The starting design is an antibody Fv modelled against a bacterial HicA family toxin from a type II toxin-antitoxin system. It sits on the target's C-terminal helix and the loops beside it, mostly through its heavy chain (HC), with help from its light chain (LC).

The target: MQRLPIVDWKDAVRVFEKVGWRHDRTKGSHYIMIKPDKPGLLSVPMHSPLKRGTLRKLINQAGLSVDEFLCLLRHDP

The starting design: VH: QVQLVQSGAEVKKPGASVKVSCKASGYGSTSHALHWVRQAPGQGLEWMGYILLRIGFTKYNEKFKGKATMTSDTSASTAYMELSSLRSDDTAVYYCARLPSPFNLGFGYWGQGTTVTVSS VL: DIVMTQSPSTLSASVGDRVTITCKASQSDDDFFAWYQQKPGKAPKLLISDASTLQSGVPSRFSGSGSGTEFTLTISSLQPDDFATYFCQQDYRGHWTFGQGTKLEIK

All structures and binding effects here are computed predictions, not experimental findings. Numbering is sequential along each chain, and residues without an HC or LC label belong to the target.

In CDR-H2, HC Tyr50, HC Leu52 and HC Phe57 cover a hydrophobic patch formed by Cys71 and Leu72, while HC Arg54 makes a salt bridge with Glu68 and a hydrogen bond to the Gly63 backbone. In CDR-H3, HC Pro102 and HC Phe103 meet Leu70, and HC Leu105 lies against Arg74. The light chain touches Arg74 and His75. Each variant is built on the running best, initially this design, and only improvements carry forward.

Swapping in HC p.Leu52Lys is predicted to leave the antibody a far weaker binder. The leucine nestles against Glu68, Cys71 and Leu72, whereas the lysine variant has no reliable pose. Burying a charge on this patch probably costs more than nearby Glu68 can repay.

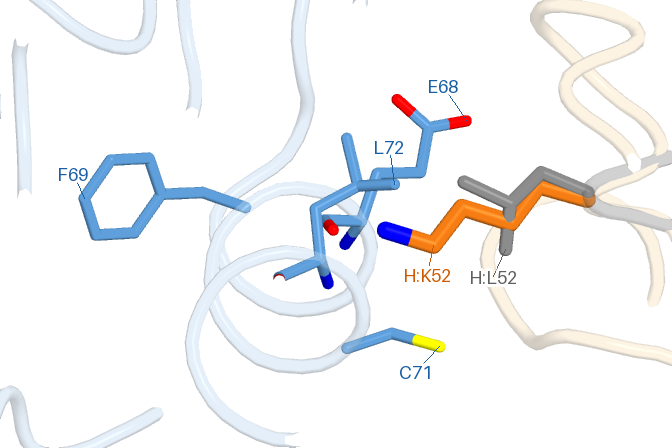
HC p.Leu52Lys overlaid on the earlier pose, with the old side chain gray, the new one orange, and target Glu68, Phe69, Cys71 and Leu72 blue. The close-ups each come from a single predicted structure, whose polar contacts are dashed; the discussion ignores those that don't recur across predictions.

With HC p.Arg54Ser + HC p.Leu105Glu, binding is expected to fall far below the running best. The variant cannot be placed with confidence. Serine is probably too short to keep the arginine's links to Gly63 and Glu68, but the leucine against Arg74 changes too, so neither substitution takes the blame alone.

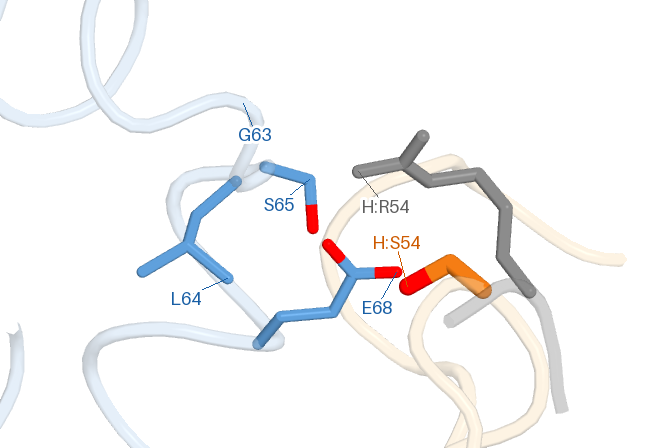
HC p.Arg54Ser overlaid on the earlier pose, near target Gly63 and Glu68.

The HC p.Ser31Thr variant's predicted binding parallels the running best. This CDR-H1 serine only grazes Ser65, Asp67 and Glu68, and threonine, one methyl larger, settles against Ser65 and Glu68. Elsewhere LC Asp91 loses its salt bridge with Arg74, possibly offsetting the gain.

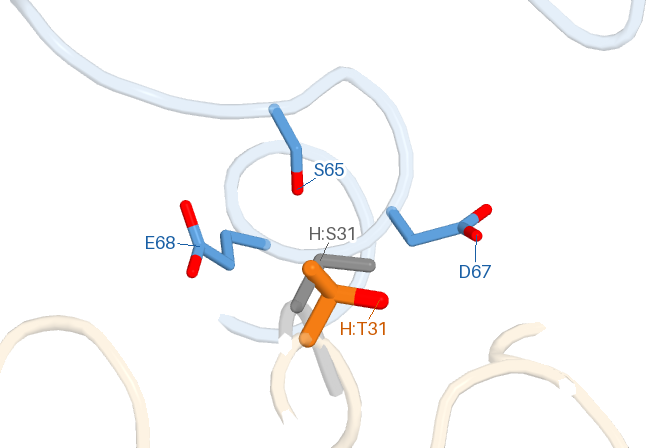
HC p.Ser31Thr beside target Ser65, Asp67 and Glu68.

The sequence containing LC p.Trp96Ile is modelled to bind about as tightly as before. The CDR-L3 tryptophan's contact with His75 disappears, as does the hydrogen bond from LC Asp91 to that residue, while HC His32 gains one to Asp67. These light chain contacts with His75 seem dispensable.

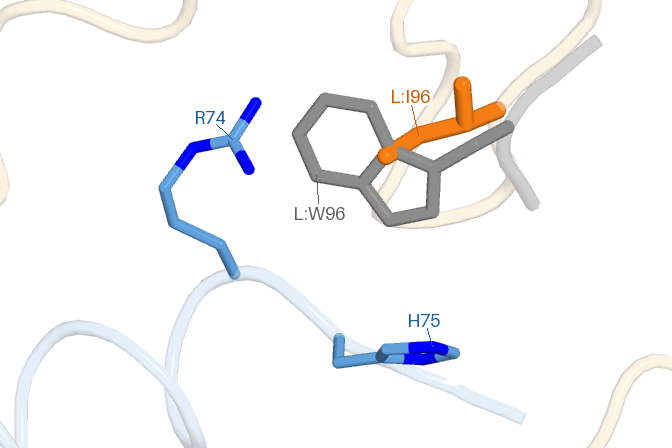
LC p.Trp96Ile with target Arg74 and His75.

As a result of HC p.Arg54Ser + HC p.Phe57Val, predicted affinity drops sharply, and no dependable pose emerges. The pair removes the charge facing Glu68 and shrinks the side chain covering Leu72. Both variants lacking HC Arg54 fare badly, which suggests it matters, though neither isolates it.

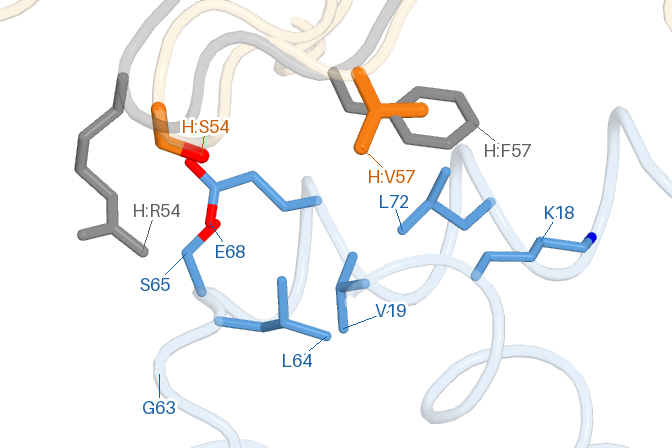
HC p.Arg54Ser + HC p.Phe57Val overlaid on the earlier pose, near target Gly63, Glu68 and Leu72.

After HC p.Ile55Pro + HC p.Leu99Tyr, the antibody is expected to bind much more loosely. The isoleucine merely brushes the area around Leu64 and Glu68, and the leucine hardly reaches His75. Proline may distort CDR-H2 or tyrosine may crowd CDR-H3, but there is no trustworthy pose to tell.

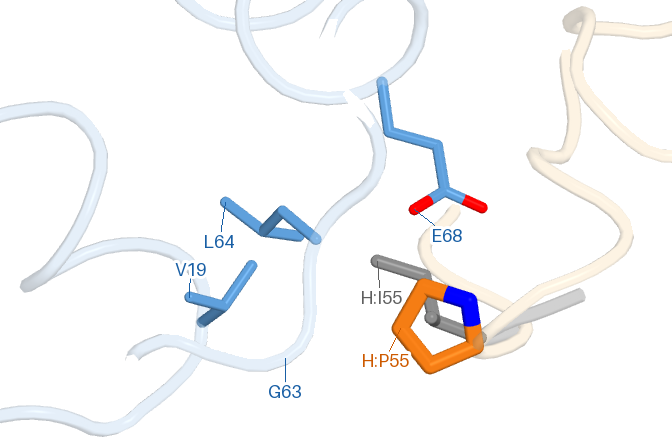
HC p.Ile55Pro overlaid on the earlier pose, near target Val19, Gly63, Leu64 and Glu68.

Swapping in HC p.Ile55Leu + HC p.Phe103Tyr yields a stronger predicted binder, which becomes the running best. Leucine rests on Glu68, which isoleucine only skimmed. The CDR-H3 ring trades Pro5 and Leu70 for Arg3, Leu4 and Val66 while keeping Gln2, and HC Tyr50 gains a hydrogen bond to the Cys71 backbone. Tyrosine's polar tip may suit the target's N-terminal loop, but the credit belongs to the pair.

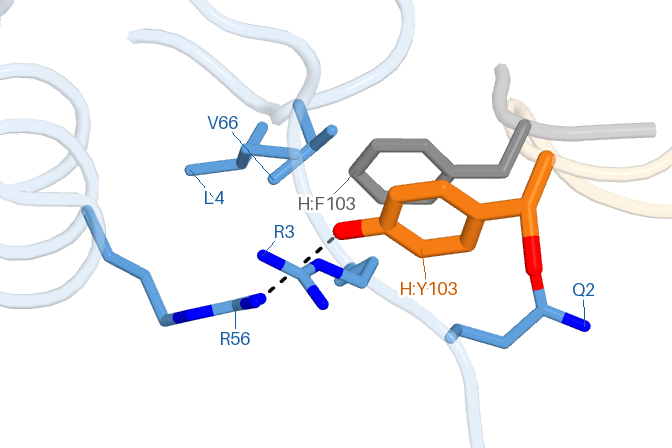
HC p.Phe103Tyr near target Gln2, Arg3, Leu4 and Val66, with the old binder overlaid on the new pose.

With HC p.Gly28Asn, binding is expected to stay level with the running best. Neither residue at this CDR-H1 position holds a lasting contact with the target, so the added amide apparently has nothing to engage.

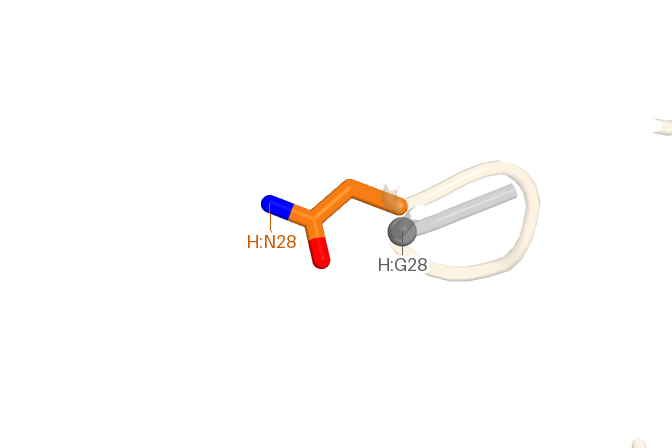
HC p.Gly28Asn, with no target residue close enough to draw.

The HC p.Ala33Pro variant's computed binding falls far short of the running best. Alanine's backbone hydrogen bond to Asp67 gives way to a proline contact with Cys71, and HC Tyr103 leaves Val66. Proline lacks an amide hydrogen and restricts the backbone, either of which could unsettle CDR-H1.

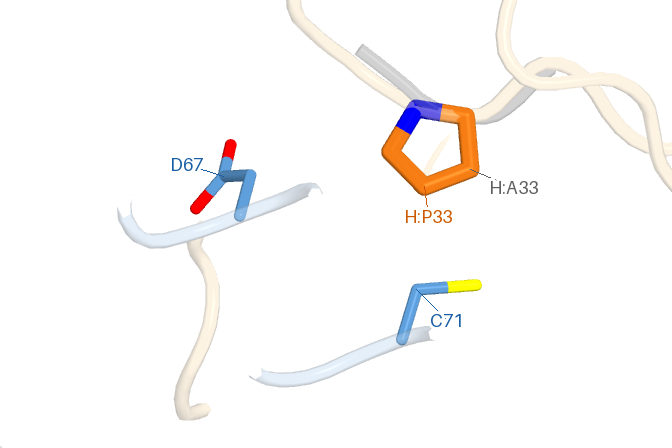
HC p.Ala33Pro beside target Asp67 and Cys71.

The sequence containing HC p.Leu55Lys is predicted to bind more loosely. Lysine still lies along Glu68 and adds a hydrogen bond to the Gly63 backbone, while HC Tyr103 exchanges Leu4 for Leu70. The lysine forms no salt bridge, so its new bond may not cover the cost of drawing a charge out of water.

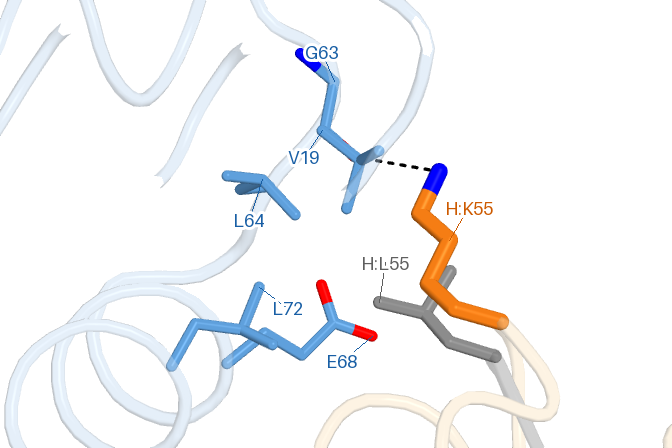
HC p.Leu55Lys among target Val19, Gly63, Leu64 and Glu68.

As a result of HC p.Tyr103Arg + LC p.Arg93Trp, modelled affinity decreases steeply, with no convincing pose. The tyrosine spans Gln2, Arg3, Leu4 and Val66, whereas LC Arg93 scarcely meets Arg74. Replacing a well-packed ring with a positive charge near Arg3 is a plausible cause, although the bulky tryptophan could contribute.

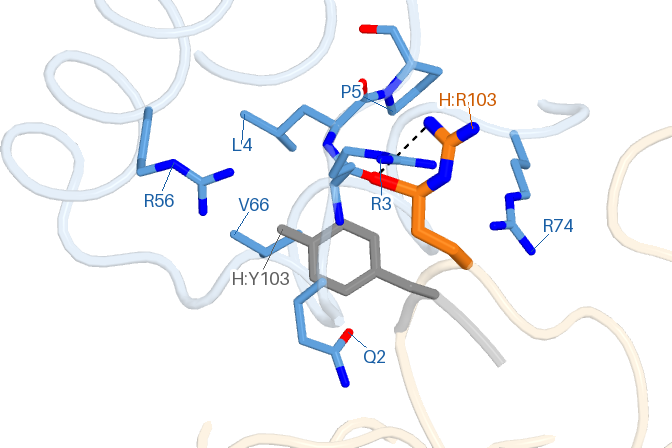
HC p.Tyr103Arg with target Gln2, Arg3, Leu4 and Val66.

After HC p.His32Ser + HC p.Leu99Thr, the antibody is expected to bind much as before. Serine gives up histidine's packing against Asp67 but hydrogen bonds to it through both side chain and backbone. Threonine loses only a glancing contact with Arg74. Gains and losses elsewhere appear to balance.

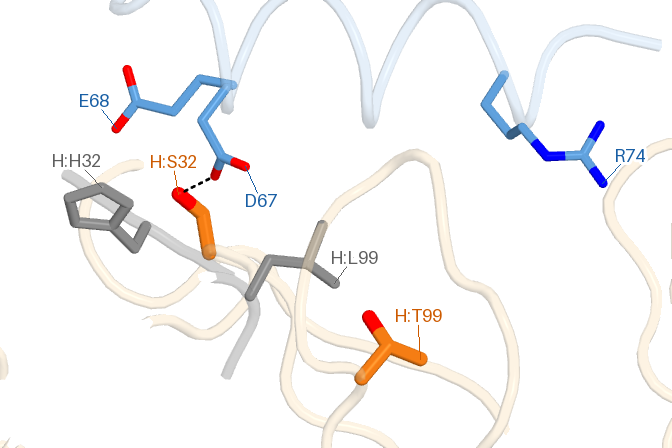
HC p.His32Ser + HC p.Leu99Thr with target Asp67, Glu68 and Arg74.

Swapping in HC p.Ser31His leaves a predicted binder of about equal strength. The backbone hydrogen bond to Ser65, present in the running best, survives the change of side chain. The ring adds contact with Ser65 and Glu68, to no evident benefit.

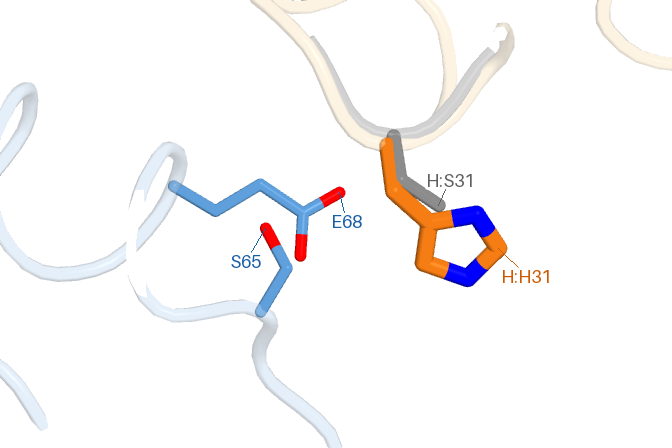
HC p.Ser31His beside target Ser65 and Glu68.

With LC p.Tyr92Lys, binding is expected to increase, and this variant becomes the running best. Neither tyrosine nor lysine at this CDR-L3 position steadily touches the target. HC Tyr103 picks up Leu70, so the effect may be indirect, but the contacts do not really explain it.

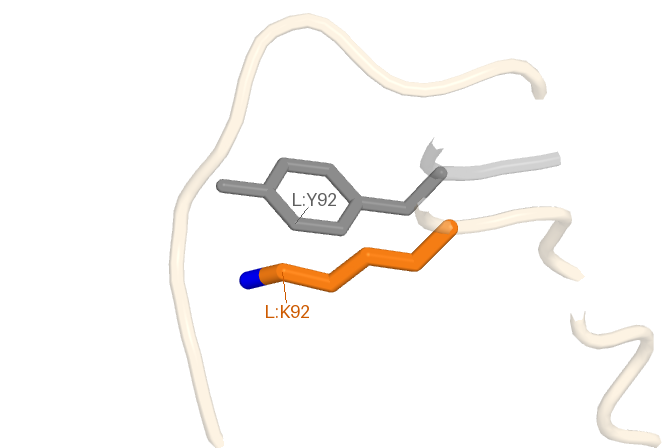
LC p.Tyr92Lys, with no target residue near enough to show.

The HC p.His32Phe variant's predicted binding outperforms the running best, so it carries forward. Phenylalanine keeps histidine's packing against Asp67 and drops the hydrogen bond. Since serine bonds to Asp67 in a variant that only draws level, a polar partner here seems optional. Why the nonpolar ring does better is unclear from the contacts.

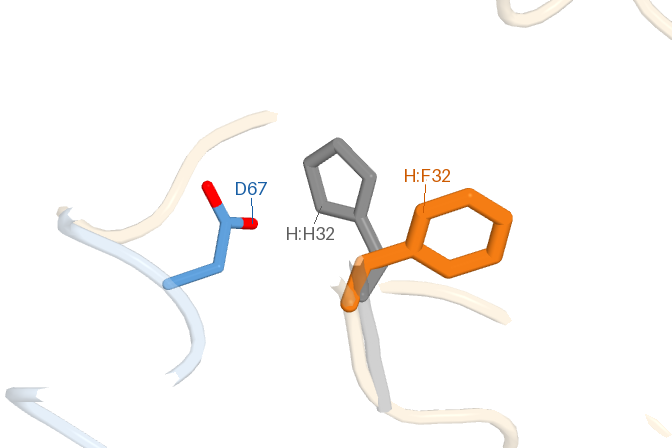
HC p.His32Phe beside target Asp67.

The sequence containing HC p.Ala33Pro, now in this updated background, is modelled to bind far more loosely. Proline presses on Cys71, which alanine only brushes, and the pose shifts. HC Tyr50 loses its hold on Cys71, and HC Ser31 its bond to Ser65. Alanine has no bond to Asp67 to lose this time, so backbone strain or crowding better fits both proline results.

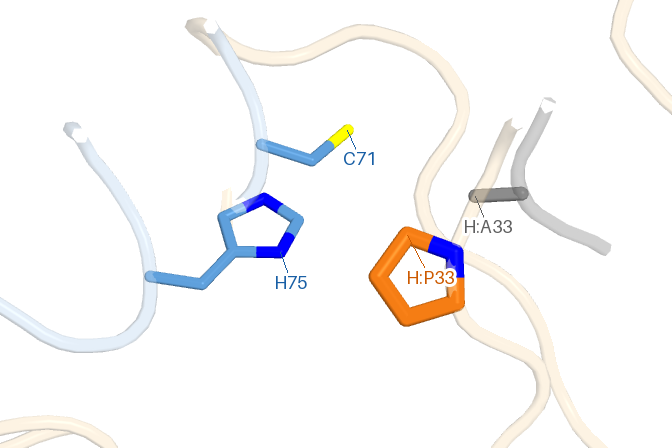
HC p.Ala33Pro with target Cys71 and His75.

As a result of HC p.Ser31Thr + LC p.Gly94Leu, computed affinity falls greatly, and the pose is uncertain. The serine contacts Ser65 and Glu68, while the glycine has no stable target contact. Threonine alone is neutral in the starting design, hinting that CDR-L3 needs glycine's flexibility or small size, though the background has since changed.

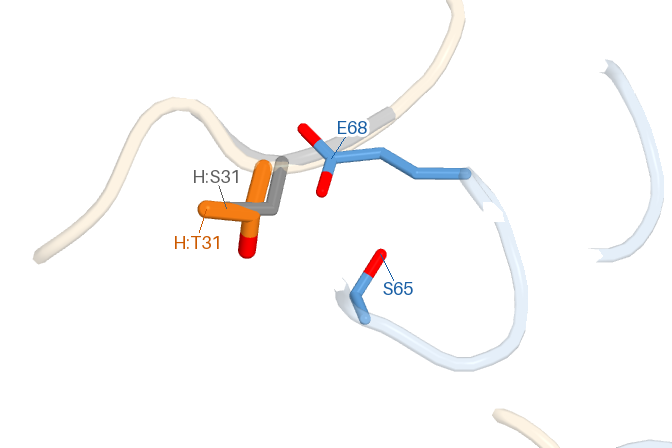
HC p.Ser31Thr near target Ser65 and Glu68.

After HC p.Ser31Thr + HC p.Phe57Tyr, the antibody is predicted to bind more loosely. Tyrosine keeps Leu72, reaches Lys18 and hydrogen bonds to Asp76. However, threonine touches Ser65 without the backbone bond, and HC Tyr50 loses its bond to Cys71. New contacts at the rim apparently fail to replace those nearer the centre, and either substitution could be responsible.

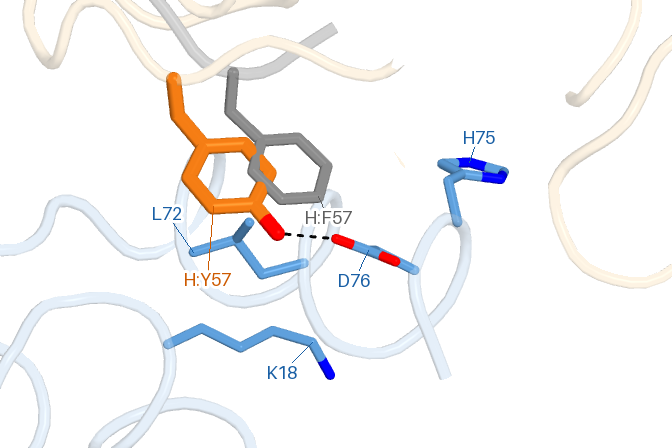
HC p.Phe57Tyr among target Lys18, Leu72, His75 and Asp76.

The overall best design carries HC p.His32Phe + HC p.Ile55Leu + HC p.Phe103Tyr + LC p.Tyr92Lys. It is predicted to bind far better than the start, with moderate confidence in its modelled interface.

The final design: VH: QVQLVQSGAEVKKPGASVKVSCKASGYGSTSFALHWVRQAPGQGLEWMGYILLRLGFTKYNEKFKGKATMTSDTSASTAYMELSSLRSDDTAVYYCARLPSPYNLGFGYWGQGTTVTVSS VL: DIVMTQSPSTLSASVGDRVTITCKASQSDDDFFAWYQQKPGKAPKLLISDASTLQSGVPSRFSGSGSGTEFTLTISSLQPDDFATYFCQQDKRGHWTFGQGTKLEIK

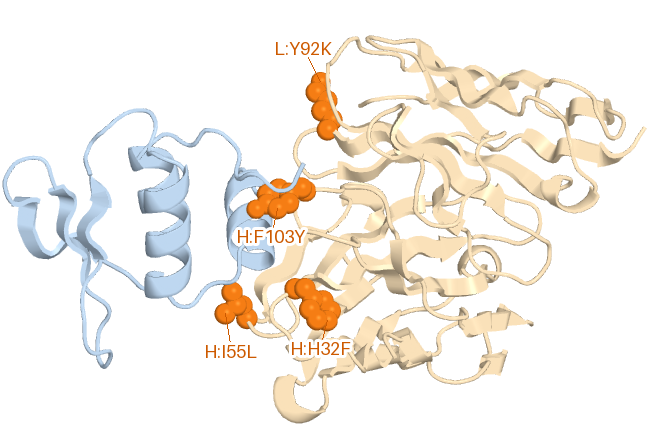
The whole final complex, with the target pale blue, the binder pale orange and the side chains that differ from the start as orange spheres.

For this target, the predictions favor a heavy chain that covers the helix from Val66 to Arg74. The Cys71 and Leu72 patch takes hydrophobic and aromatic side chains, supplied by HC Tyr50, HC Leu52 and HC Phe57. The acidic residues take both a positive partner and nonpolar packing: HC Arg54 and HC Leu55 for Glu68, and HC Arg98 and HC Phe32 for Asp67. An aromatic ring, HC Tyr103, bridges the N-terminal loop and the helix, flanked by HC Pro102 on Val66 and Asp67 and HC Leu105 on Arg74. The HC Ser31 backbone holds Ser65, and LC Lys92 is favored despite making no steady contact.

The predictions argue against lysine in place of HC Leu52 or HC Leu55, even with Glu68 nearby, and against proline in place of HC Ala33. Paired substitutions suggest, less firmly, keeping HC Arg54, HC Tyr103 and LC Gly94. Extra hydrogen bonds alone are a poor guide here, and the favored designs keep the hydrophobic patch covered and the acidic residues paired.